Antibody substitutions against the DRBM domain of mouse Ribonuclease 3

The binder, an antibody Fv, covers a surface of the Ribonuclease 3 DRBM domain made of two helices, neighbouring strands and loops, with a mixture of hydrophobic, polar and charged side chains. All structures and binding effects here come from computation, and none has been measured.

Target sequence: DPKSQLQQCCLTLRTEGKEPDIPLYKTLQTVGPSHARTYTVAVYFKGERIGCGKGPSIQQAEMGAAMDALEKYNF

Starting Fv: VH: QVQLVQSGAEVKKPGSSVKVSCKASGYNFDDGAYSWVRQAPGQGLEYLGYIIVRLGFTNYNEKFKGRVTITADKSTSTAYMELSSLRSEDTAVYYCARTIVAGKSGTPMDVWGQGTMVTVSS VL: DVVMTQSPLSLPVTLGQPASISCRSSQSLLLADGKTALNWFQQRPGQSPRRLIYKASNRASGVPDRFSGSGSGTDFTLKISRVEAEDVGVYYCMQNLLFRITFGQGTKLEIK

Modelled complex:
């Protein structure tokens, strides 16, 4: 799944801090009525926003954010 | 038009370091990832690492962990690769290659530099 | 680590005849978005490598249509429908699955 794949990628990347780190997800926005909500989630790696996704649940929005990051930074 | 121009050939002693530059032109440097690949005489291509310029993130081949450092200078549109603790088996041509990482899909190593010969001899 | 294995390592070919180079990966190169992380490069004698094929089957800009890529999963093929003198060189497959990069050993194509 995209979250697991993104975590694997992030563990191979290095920055100034030298140690690998994992992606962190943050809900940016929740809109709509309680029975039809849309969540917007961003994914961050070492403080940089690397992807964003939307979905009817936080879990689906996180998967979307992970997929967005993989598509942007997949060689 | 996109071009990658590398620094000139180097002759180094074992135990020293080398830093090879790769200057990009004709393209937004920040939208690229810059990979380094070497080729020893008569041998195949060997991946060293890359940097994703906008993010400052690097990936390194584990074979070279601790010896390779890849950096980028946005103000001069130049990527660098430094290899330390040089050995005779590090004698090779070192190439830089660009990947576009902006947008939905990257196109890996679509532009290559001319190569930099690094000779390590006592 | 994904191991990339090419065959043959040496490929003598008669001018005008087809050539076929095989590349096998130790694991599937299929990404979650349906793309395949397999690329082919050509290195002519004394030159920098040049990309021929990306995403298993897409020809790069300026690459003649006599070059084609195919395959899926773990088995991939580069074909040259009619070899020309300018095709002499070493051909490499490369995978870039999940930000990792490995090259095959190379296949040296020569005119016999």
């Amino acid at each position: 799944d995209p979250k697991s794949q993104l975590q694997q990628c992030c563990l191979t990347l290095r920055t100034e801090g030298k140690e690998p780190d994992i992606p962190l997800y943050k809900t940016l926005q929740t809109v709509g009525p309680s029975h039809a909500r849309t969540y917007t989630v961003a994914v961050y790696f070492k403080g940089e926003r690397i992807g964003c996704g939307k979905g009817p649940s936080i879990q689906q929005a996180e998967m979307g954010a992970a997929m967005d990051a993989l598509e942007k930074y997949n060689f | 038009q996109v071009q990658l121009v590398q620094s000139g050939a180097e002759v180094k002693k074992p135990g020293s370091s080398v830093k090879v530059s790769c200057k990009a032109s004709g393209y937004n440097f920040d939208d690229g990832a810059y990979s380094w690949v070497r080729q020893a005489p008569g041998q195949g291509l060997e991946y060293l690492g890359y940097i994703i310029v906008r993010l400052g993130f690097t990936n390194y081949n584990e074979k070279f962990k601790g010896r390779v450092t890849i950096t980028a200078d946005k103000s001069t549109s130049t990527a660098y690769m430094e290899l330390s603790s040089l050995r005779s088996e590090d004698t090779a041509v070192y190439y830089c290659a660009r990947t576009i990482v902006a947008g939905k899909s990257g196109t890996p190593m679509d532009v290559w530099g001319q190569g930099t010969m690094v000779t390590v001899s006592s | 680590d994904v191991v990339m294995t090419q065959s043959p390592l040496s490929l003598p070919v008669t001018l005008g005849q087809p050539a076929s180079i095989s590349c096998r990966s130790s694991q599937s190169l299929l990404l979650a978005d349906g793309k395949t992380a397999l690329n082919w490069f050509q290195q002519r004698p004394g030159q920098s490598p040049r990309r021929l094929i990306y995403k298993a089957s897409n020809r790069a800009s300026g690459v003649p249509d006599r070059f084609s890529g195919s395959g899926s999963g773990t088995d991939f093929t580069l074909k040259i429908s009619r070899v020309e003198a300018e095709d002499v060189g070493v051909y490499y497959c490369m995978q870039n699955l999940l930000f990792r990069i490995t090259f095959g050993q190379g296949t040296k194509l020569e005119i016999k």

Residues are numbered sequentially along each chain, without an antibody numbering scheme. Each mutant is compared with the parent sequence, meaning the best design so far.

Light-chain N96D puts a carboxylate in place of an amide in CDR-L3. The starting Fv cannot be placed reliably on the target, so the contacts of Asn96 are unknown. Rank this mutant against the parent sequence: which binds more strongly?

Prediction: The parent sequence does. The mutant's placement is also uncertain, so no contact explains the loss.

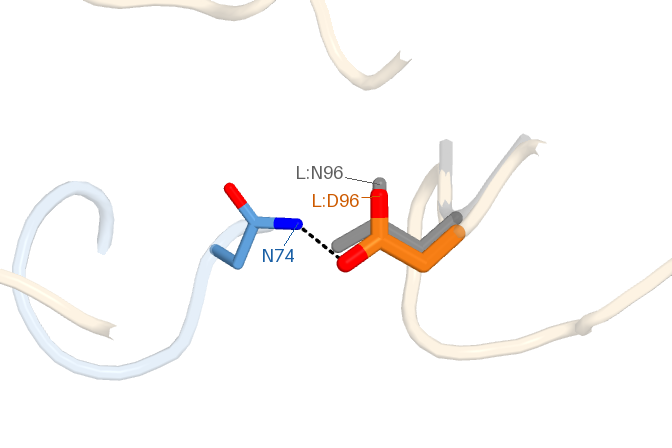
Light-chain N96D near target Asn74, with the old binder laid onto the new pose (old side chain gray, new orange, target blue). These views use one predicted model apiece and draw its polar contacts as dashes; the discussion ignores those that don't recur across predictions.

Heavy-chain F57Y adds a hydroxyl to a CDR-H2 ring whose partners are unknown. Does it reduce affinity?

Prediction: Yes, affinity seems to decrease. Without a dependable structure, the cause stays open.

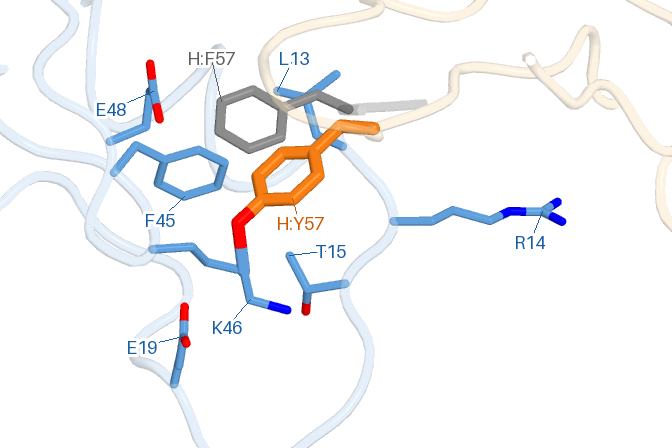
Heavy-chain F57Y near target Leu13, Arg14 and Phe45.

Heavy-chain G56L gives a bulky side chain to a CDR-H2 glycine with no established contacts. Judge this mutant: does binding drop?

Prediction: No, it holds steady. The binding geometry remains unresolved, and glycine stays.

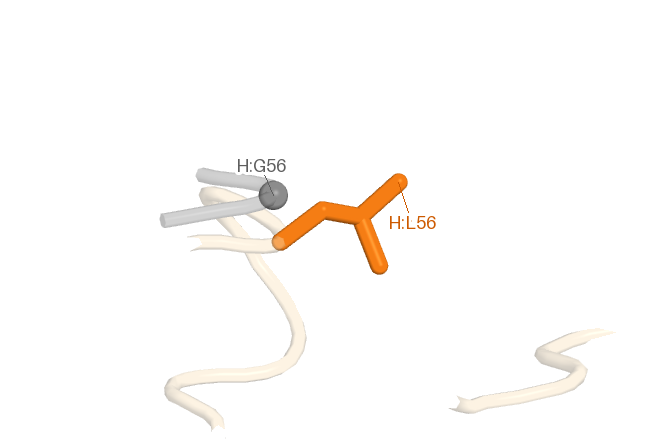
Heavy-chain G56L, with no target residue close enough to draw.

Light-chain N96Q and L98I lengthen an amide and move a branch point in CDR-L3, where contacts are undefined. Is this mutant likely to gain or lose affinity?

Prediction: It is likely to lose affinity. The complex is still uncertain, and the two effects cannot be separated.

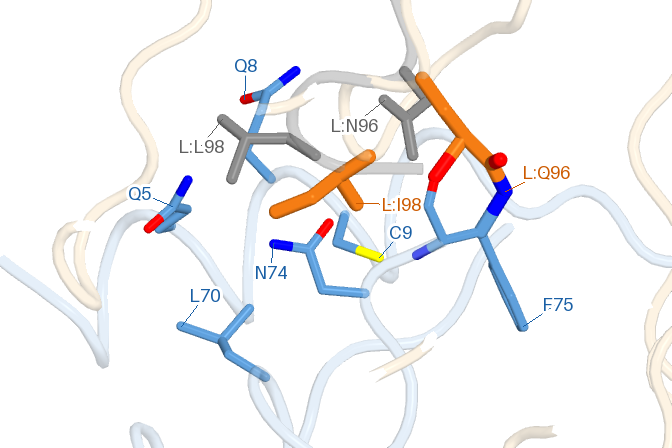
Light-chain N96Q and L98I near target Gln5, Cys9 and Asn74.

Light-chain L31N swaps a CDR-L1 leucine, its partners unknown, for a polar residue. Which binds more strongly, mutant or parent sequence?

Prediction: Neither; they look equivalent. No reliable arrangement emerges, and leucine is retained.

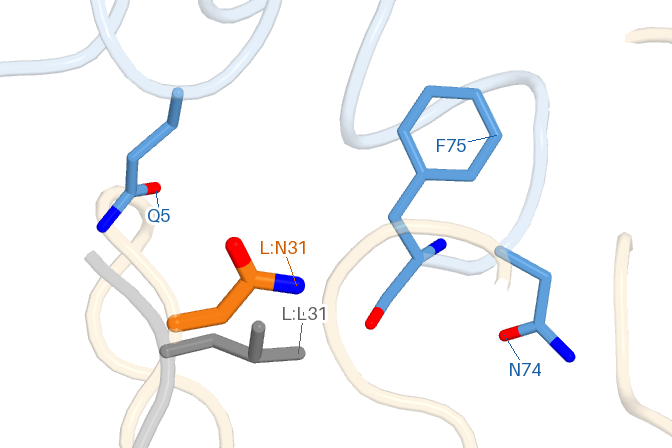
Light-chain L31N near target Gln5, Asn74 and Phe75.

Heavy-chain T58D and G106W add a charge to CDR-H2 and a large ring to CDR-H3. Neither old residue has assignable contacts. Does the pair reduce affinity?

Prediction: Yes, affinity seems to fall. Either substitution could be responsible, and the structure is too uncertain to say why.

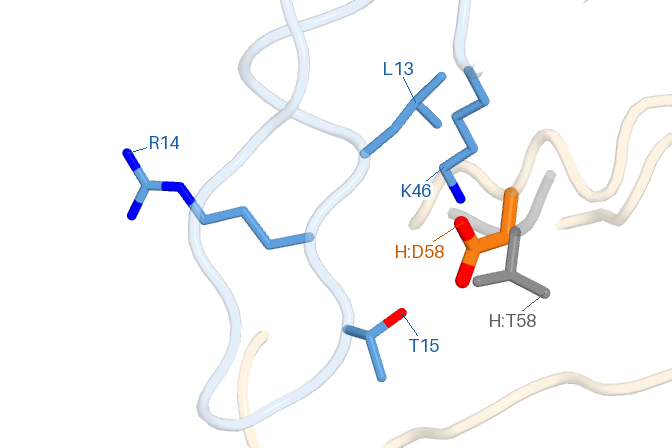
Heavy-chain T58D near target Leu13, Arg14 and Thr15.

Heavy-chain F57A and A102G remove a ring from CDR-H2 and a methyl from CDR-H3, again at positions with unknown contacts. Judge this mutant: does binding drop?

Prediction: No, it climbs sharply, and this mutant becomes the parent sequence. The Fv now takes a well-defined position. Heavy-chain Ala57 rests against target Leu13, and heavy-chain Gly102 forms a backbone-to-backbone hydrogen bond with target Lys72. Smaller residues may let the loops approach more closely, although the gain belongs to the pair.

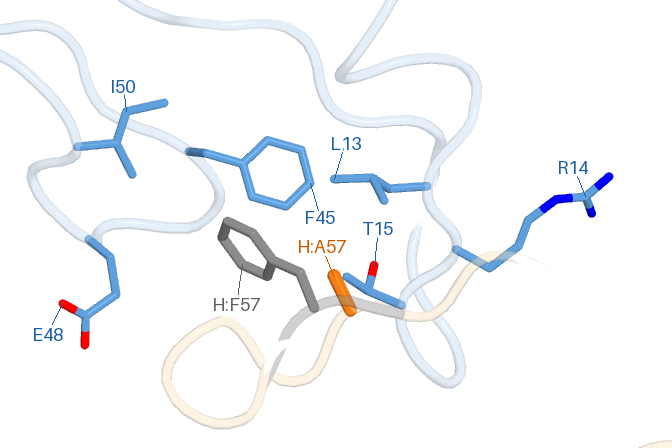
Heavy-chain F57A near target Leu13, Phe45 and Ile50.

Light-chain D33K reverses a charge in CDR-L1, where Asp33 touches target Met67 and lies near the similarly charged Glu71. Is affinity likely to rise or fall?

Prediction: Likely neither, so aspartate stays. The lysine forms a salt bridge with target Glu71, and light-chain Leu98 gains a backbone hydrogen bond to target Asn74. However, light-chain Ala32 loses its contacts with target Pro2 and Gln5, which may cancel the benefit.

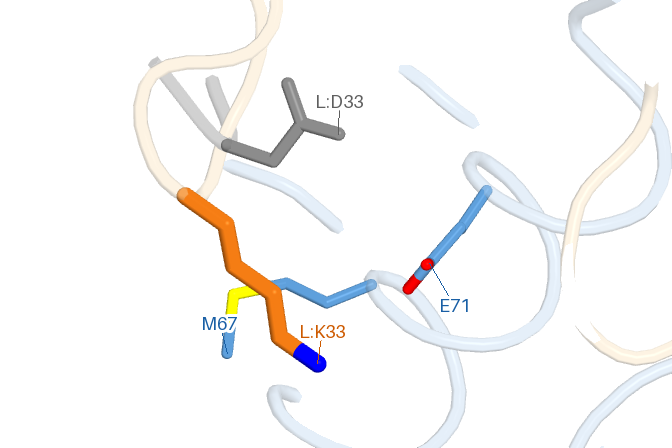
Light-chain D33K beside target Met67 and Glu71.

Heavy-chain L55V and G106R come together. In CDR-H2, Leu55 nestles against target Phe45, Glu48, Ile50 and Tyr73, while Gly106 only grazes target Glu71 and Asn74. Rank mutant and parent sequence: which binds more strongly?

Prediction: The parent sequence, by a wide margin. The arginine contacts target Glu71 and hydrogen-bonds to its backbone, but the valine no longer reaches target Ile50 or Tyr73. Lost hydrophobic contact is a plausible cause, though the arginine may contribute.

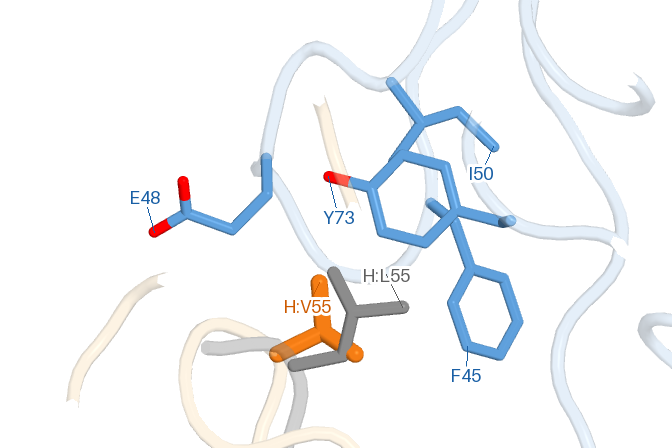
Heavy-chain L55V among target Phe45, Glu48, Ile50 and Tyr73.

Heavy-chain L55T alone replaces that same leucine, which lies against target Phe45, Glu48, Ile50 and Tyr73. Does it reduce affinity?

Prediction: Yes, affinity seems to decrease greatly, and the Fv can no longer be placed with confidence. Threonine, like valine, is shorter and branches near the backbone, suggesting that this largely hydrophobic patch needs leucine's reach.

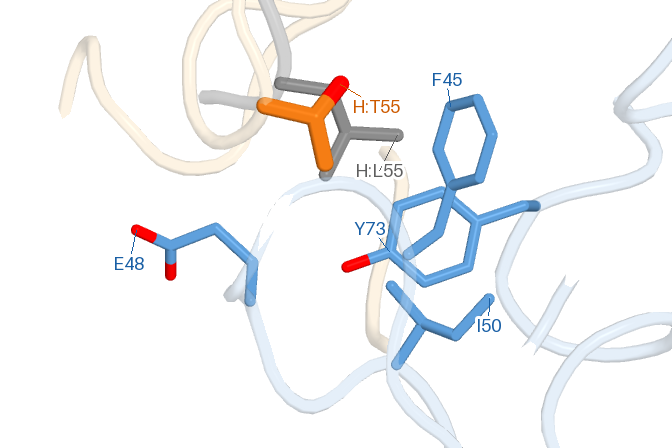
Heavy-chain L55T among target Phe45, Glu48, Ile50 and Tyr73.

Heavy-chain V101L lengthens a CDR-H3 side chain that touches target Tyr73 and Phe75. Judge this mutant: does binding drop?

Prediction: No, it holds steady, and valine stays. Leucine meets the same two rings, so the extra carbon apparently adds little, even though light-chain Asp33 gains contact with target Glu71.

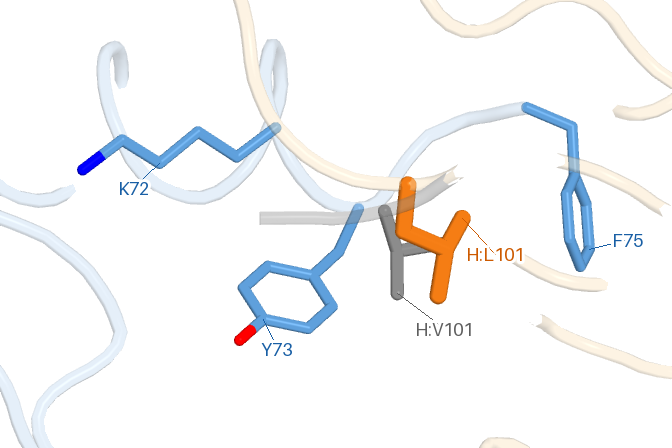
Heavy-chain V101L beside target Lys72, Tyr73 and Phe75.

Heavy-chain N59D alters a CDR-H2 asparagine that hydrogen-bonds to the backbone of target Thr12. Is the mutant likely to gain or lose affinity?

Prediction: It is likely to lose affinity. Aspartate only brushes target Thr12 and Leu13, probably because it lacks the amide's hydrogen-bond donor. A new contact between heavy-chain Tyr60 and target Arg14 does not compensate.

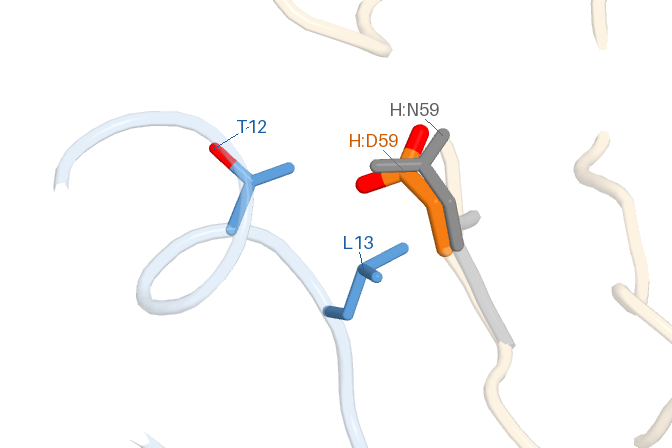
Heavy-chain N59D beside target Thr12 and Leu13.

Heavy-chain G103T adds a branched side chain to a CDR-H3 glycine that skims target Lys72. Which binds more strongly, mutant or parent sequence?

Prediction: The mutant appears stronger and becomes the parent sequence. Threonine itself hardly meets target Glu71 and Lys72, but neighbouring heavy-chain Lys104 gains salt bridges with target Asp68 and Glu71, while light-chain Asp33 leaves target Met67. The benefit may be indirect, with a stiffer loop presenting the lysine to the acidic helix.

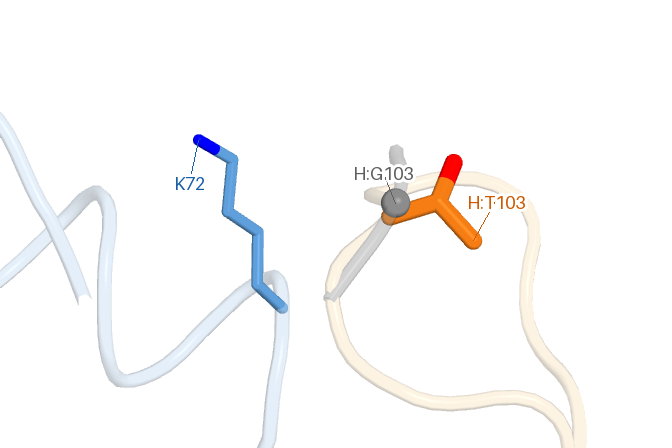
Heavy-chain G103T near target Lys72.

Heavy-chain A33K puts a long, charged side chain in CDR-H1, where alanine touches target Phe75. Does it reduce affinity?

Prediction: No, affinity seems steady, and alanine is retained. Lysine makes only glancing contact with target Tyr73 and Phe75. Other heavy-chain contacts with target Leu13 and Phe75 disappear, perhaps offset by heavy-chain Arg54 meeting target Glu48 and light-chain Asp33 regaining target Met67.

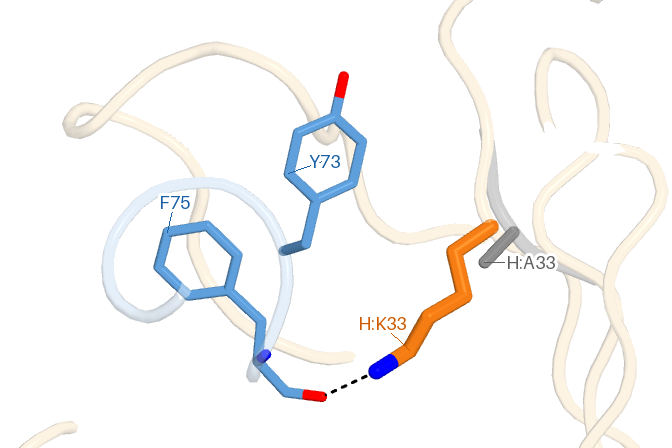
Heavy-chain A33K near target Tyr73 and Phe75.

Heavy-chain G56S adds a small polar side chain where glycine lightly touches target Arg14, Thr15 and Glu16. Judge this mutant: does binding drop?

Prediction: No, it holds, and glycine stays. Serine merely grazes target Arg14. Leucine is also neutral here in the starting Fv, so this side chain probably contributes little.

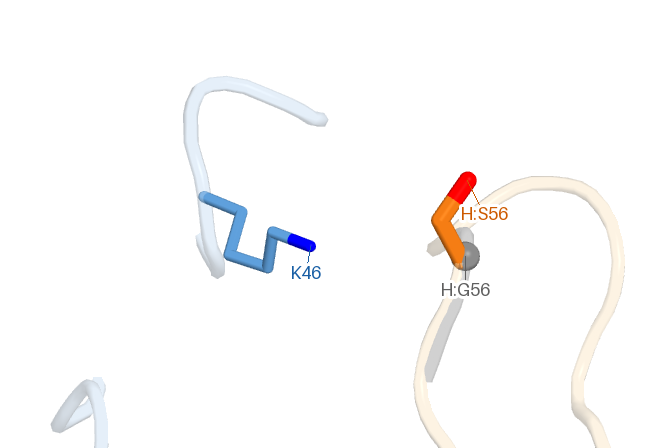
Heavy-chain G56S near target Lys46.

Heavy-chain A57Y places an aromatic ring where alanine sits against target Leu13. Is affinity likely to rise or fall?

Prediction: It is likely to fall steeply. Tyrosine touches target Leu13 and Phe45, but heavy-chain Leu55 loses target Phe45 and heavy-chain Pro108 loses target Phe75. The ring seems to crowd the leucine, consistent with the gain when Phe57 is trimmed alongside A102G.

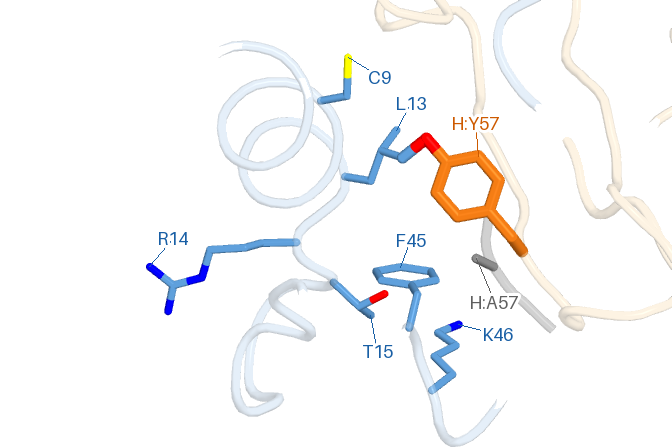
Heavy-chain A57Y near target Leu13, Arg14 and Phe45.

Light-chain F99G removes a CDR-L3 side chain. Phe99 contacts target Cys9, Leu13, Tyr73 and Asn74, and makes a backbone hydrogen bond to the last. Rank mutant and parent sequence: which binds more strongly?

Prediction: The mutant appears stronger and is carried forward. Glycine scarcely reaches target Phe75, and heavy-chain Ala33, Tyr50 and Thr99 lose that residue. Target Asn74, however, gains a backbone hydrogen bond from heavy-chain Gly106 and contact with heavy-chain Pro108. Removing the ring may let the target's tail settle against CDR-H3, though the contacts alone do not explain a net gain.

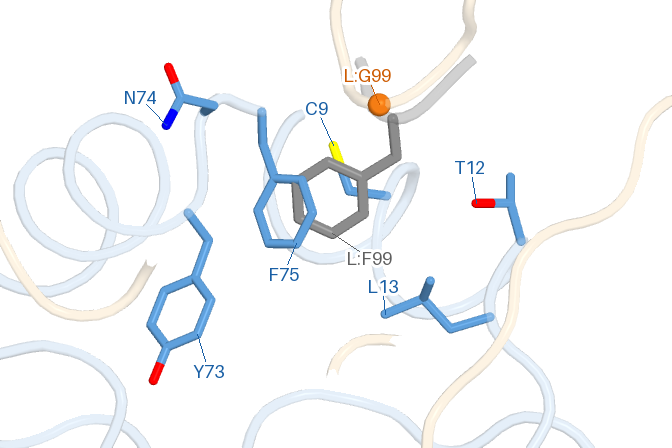
Light-chain F99G near target Cys9, Leu13, Asn74 and Phe75.

Heavy-chain G102L and K104P both alter CDR-H3. Gly102 hydrogen-bonds to the backbone of target Lys72, while Lys104 forms a salt bridge with target Asp68 and leans on target Glu71. Does the pair reduce affinity?

Prediction: Yes, affinity seems to decrease. Leucine keeps the backbone bond and adds contact with target Tyr73. Proline touches target Lys72 but cannot form the salt bridge, and heavy-chain Pro108 loses target Asn74. The missing charge is a reasonable suspect, but neither substitution is tested alone.

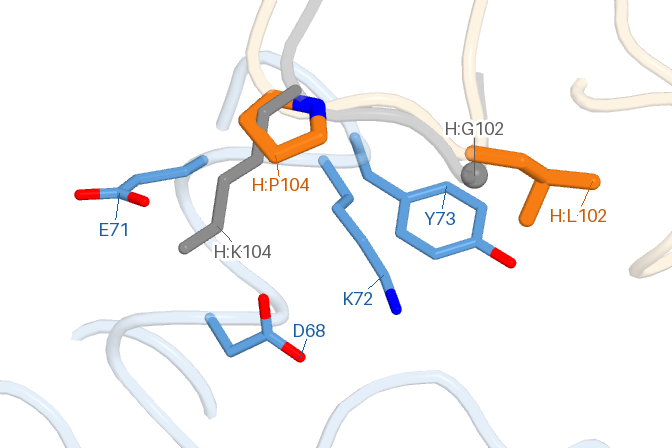
Heavy-chain G102L and K104P near target Asp68, Glu71, Lys72 and Tyr73.

The best design overall carries heavy-chain F57A, A102G and G103T with light-chain F99G. It has a confidently modelled interface and is predicted to bind far better than the starting Fv.

Final Fv: VH: QVQLVQSGAEVKKPGSSVKVSCKASGYNFDDGAYSWVRQAPGQGLEYLGYIIVRLGATNYNEKFKGRVTITADKSTSTAYMELSSLRSEDTAVYYCARTIVGTKSGTPMDVWGQGTMVTVSS VL: DVVMTQSPLSLPVTLGQPASISCRSSQSLLLADGKTALNWFQQRPGQSPRRLIYKASNRASGVPDRFSGSGSGTDFTLKISRVEAEDVGVYYCMQNLLGRITFGQGTKLEIK

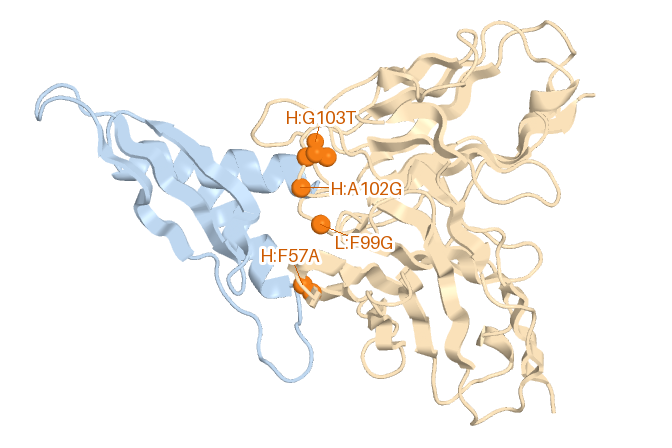
The final complex, with the target pale blue, the binder pale orange and side chains that differ from the start as orange spheres.

The predictions favor an interface carried mainly by CDR-H2 and CDR-H3. The clearest preference is at heavy-chain position 55, for a hydrophobic side chain with leucine's reach across target Phe45, Ile50 and Tyr73. Nearby, they favor a small residue at heavy-chain 57, which joins heavy-chain Tyr50 and Ile52 around target Leu13, and asparagine over aspartate at heavy-chain 59. Heavy-chain Thr58 adds hydrogen bonds to the backbone of target Arg14.

In CDR-H3, the favored arrangement has valine or leucine at 101 against target Tyr73, a backbone bond from Gly102 to target Lys72, threonine at 103 and a positive charge at 104 facing target Asp68. In the light chain, glycine is preferred to phenylalanine at 99, while Leu98 covers target Gln5 and Cys9 and Lys35 pairs with target Glu71.

The predictions argue against shortening heavy-chain Leu55, placing tyrosine at heavy-chain 57 or putting aspartate at heavy-chain 59. They also discourage judging a substitution by its own contacts alone, since a new salt bridge or ring contact can come at the expense of its neighbours.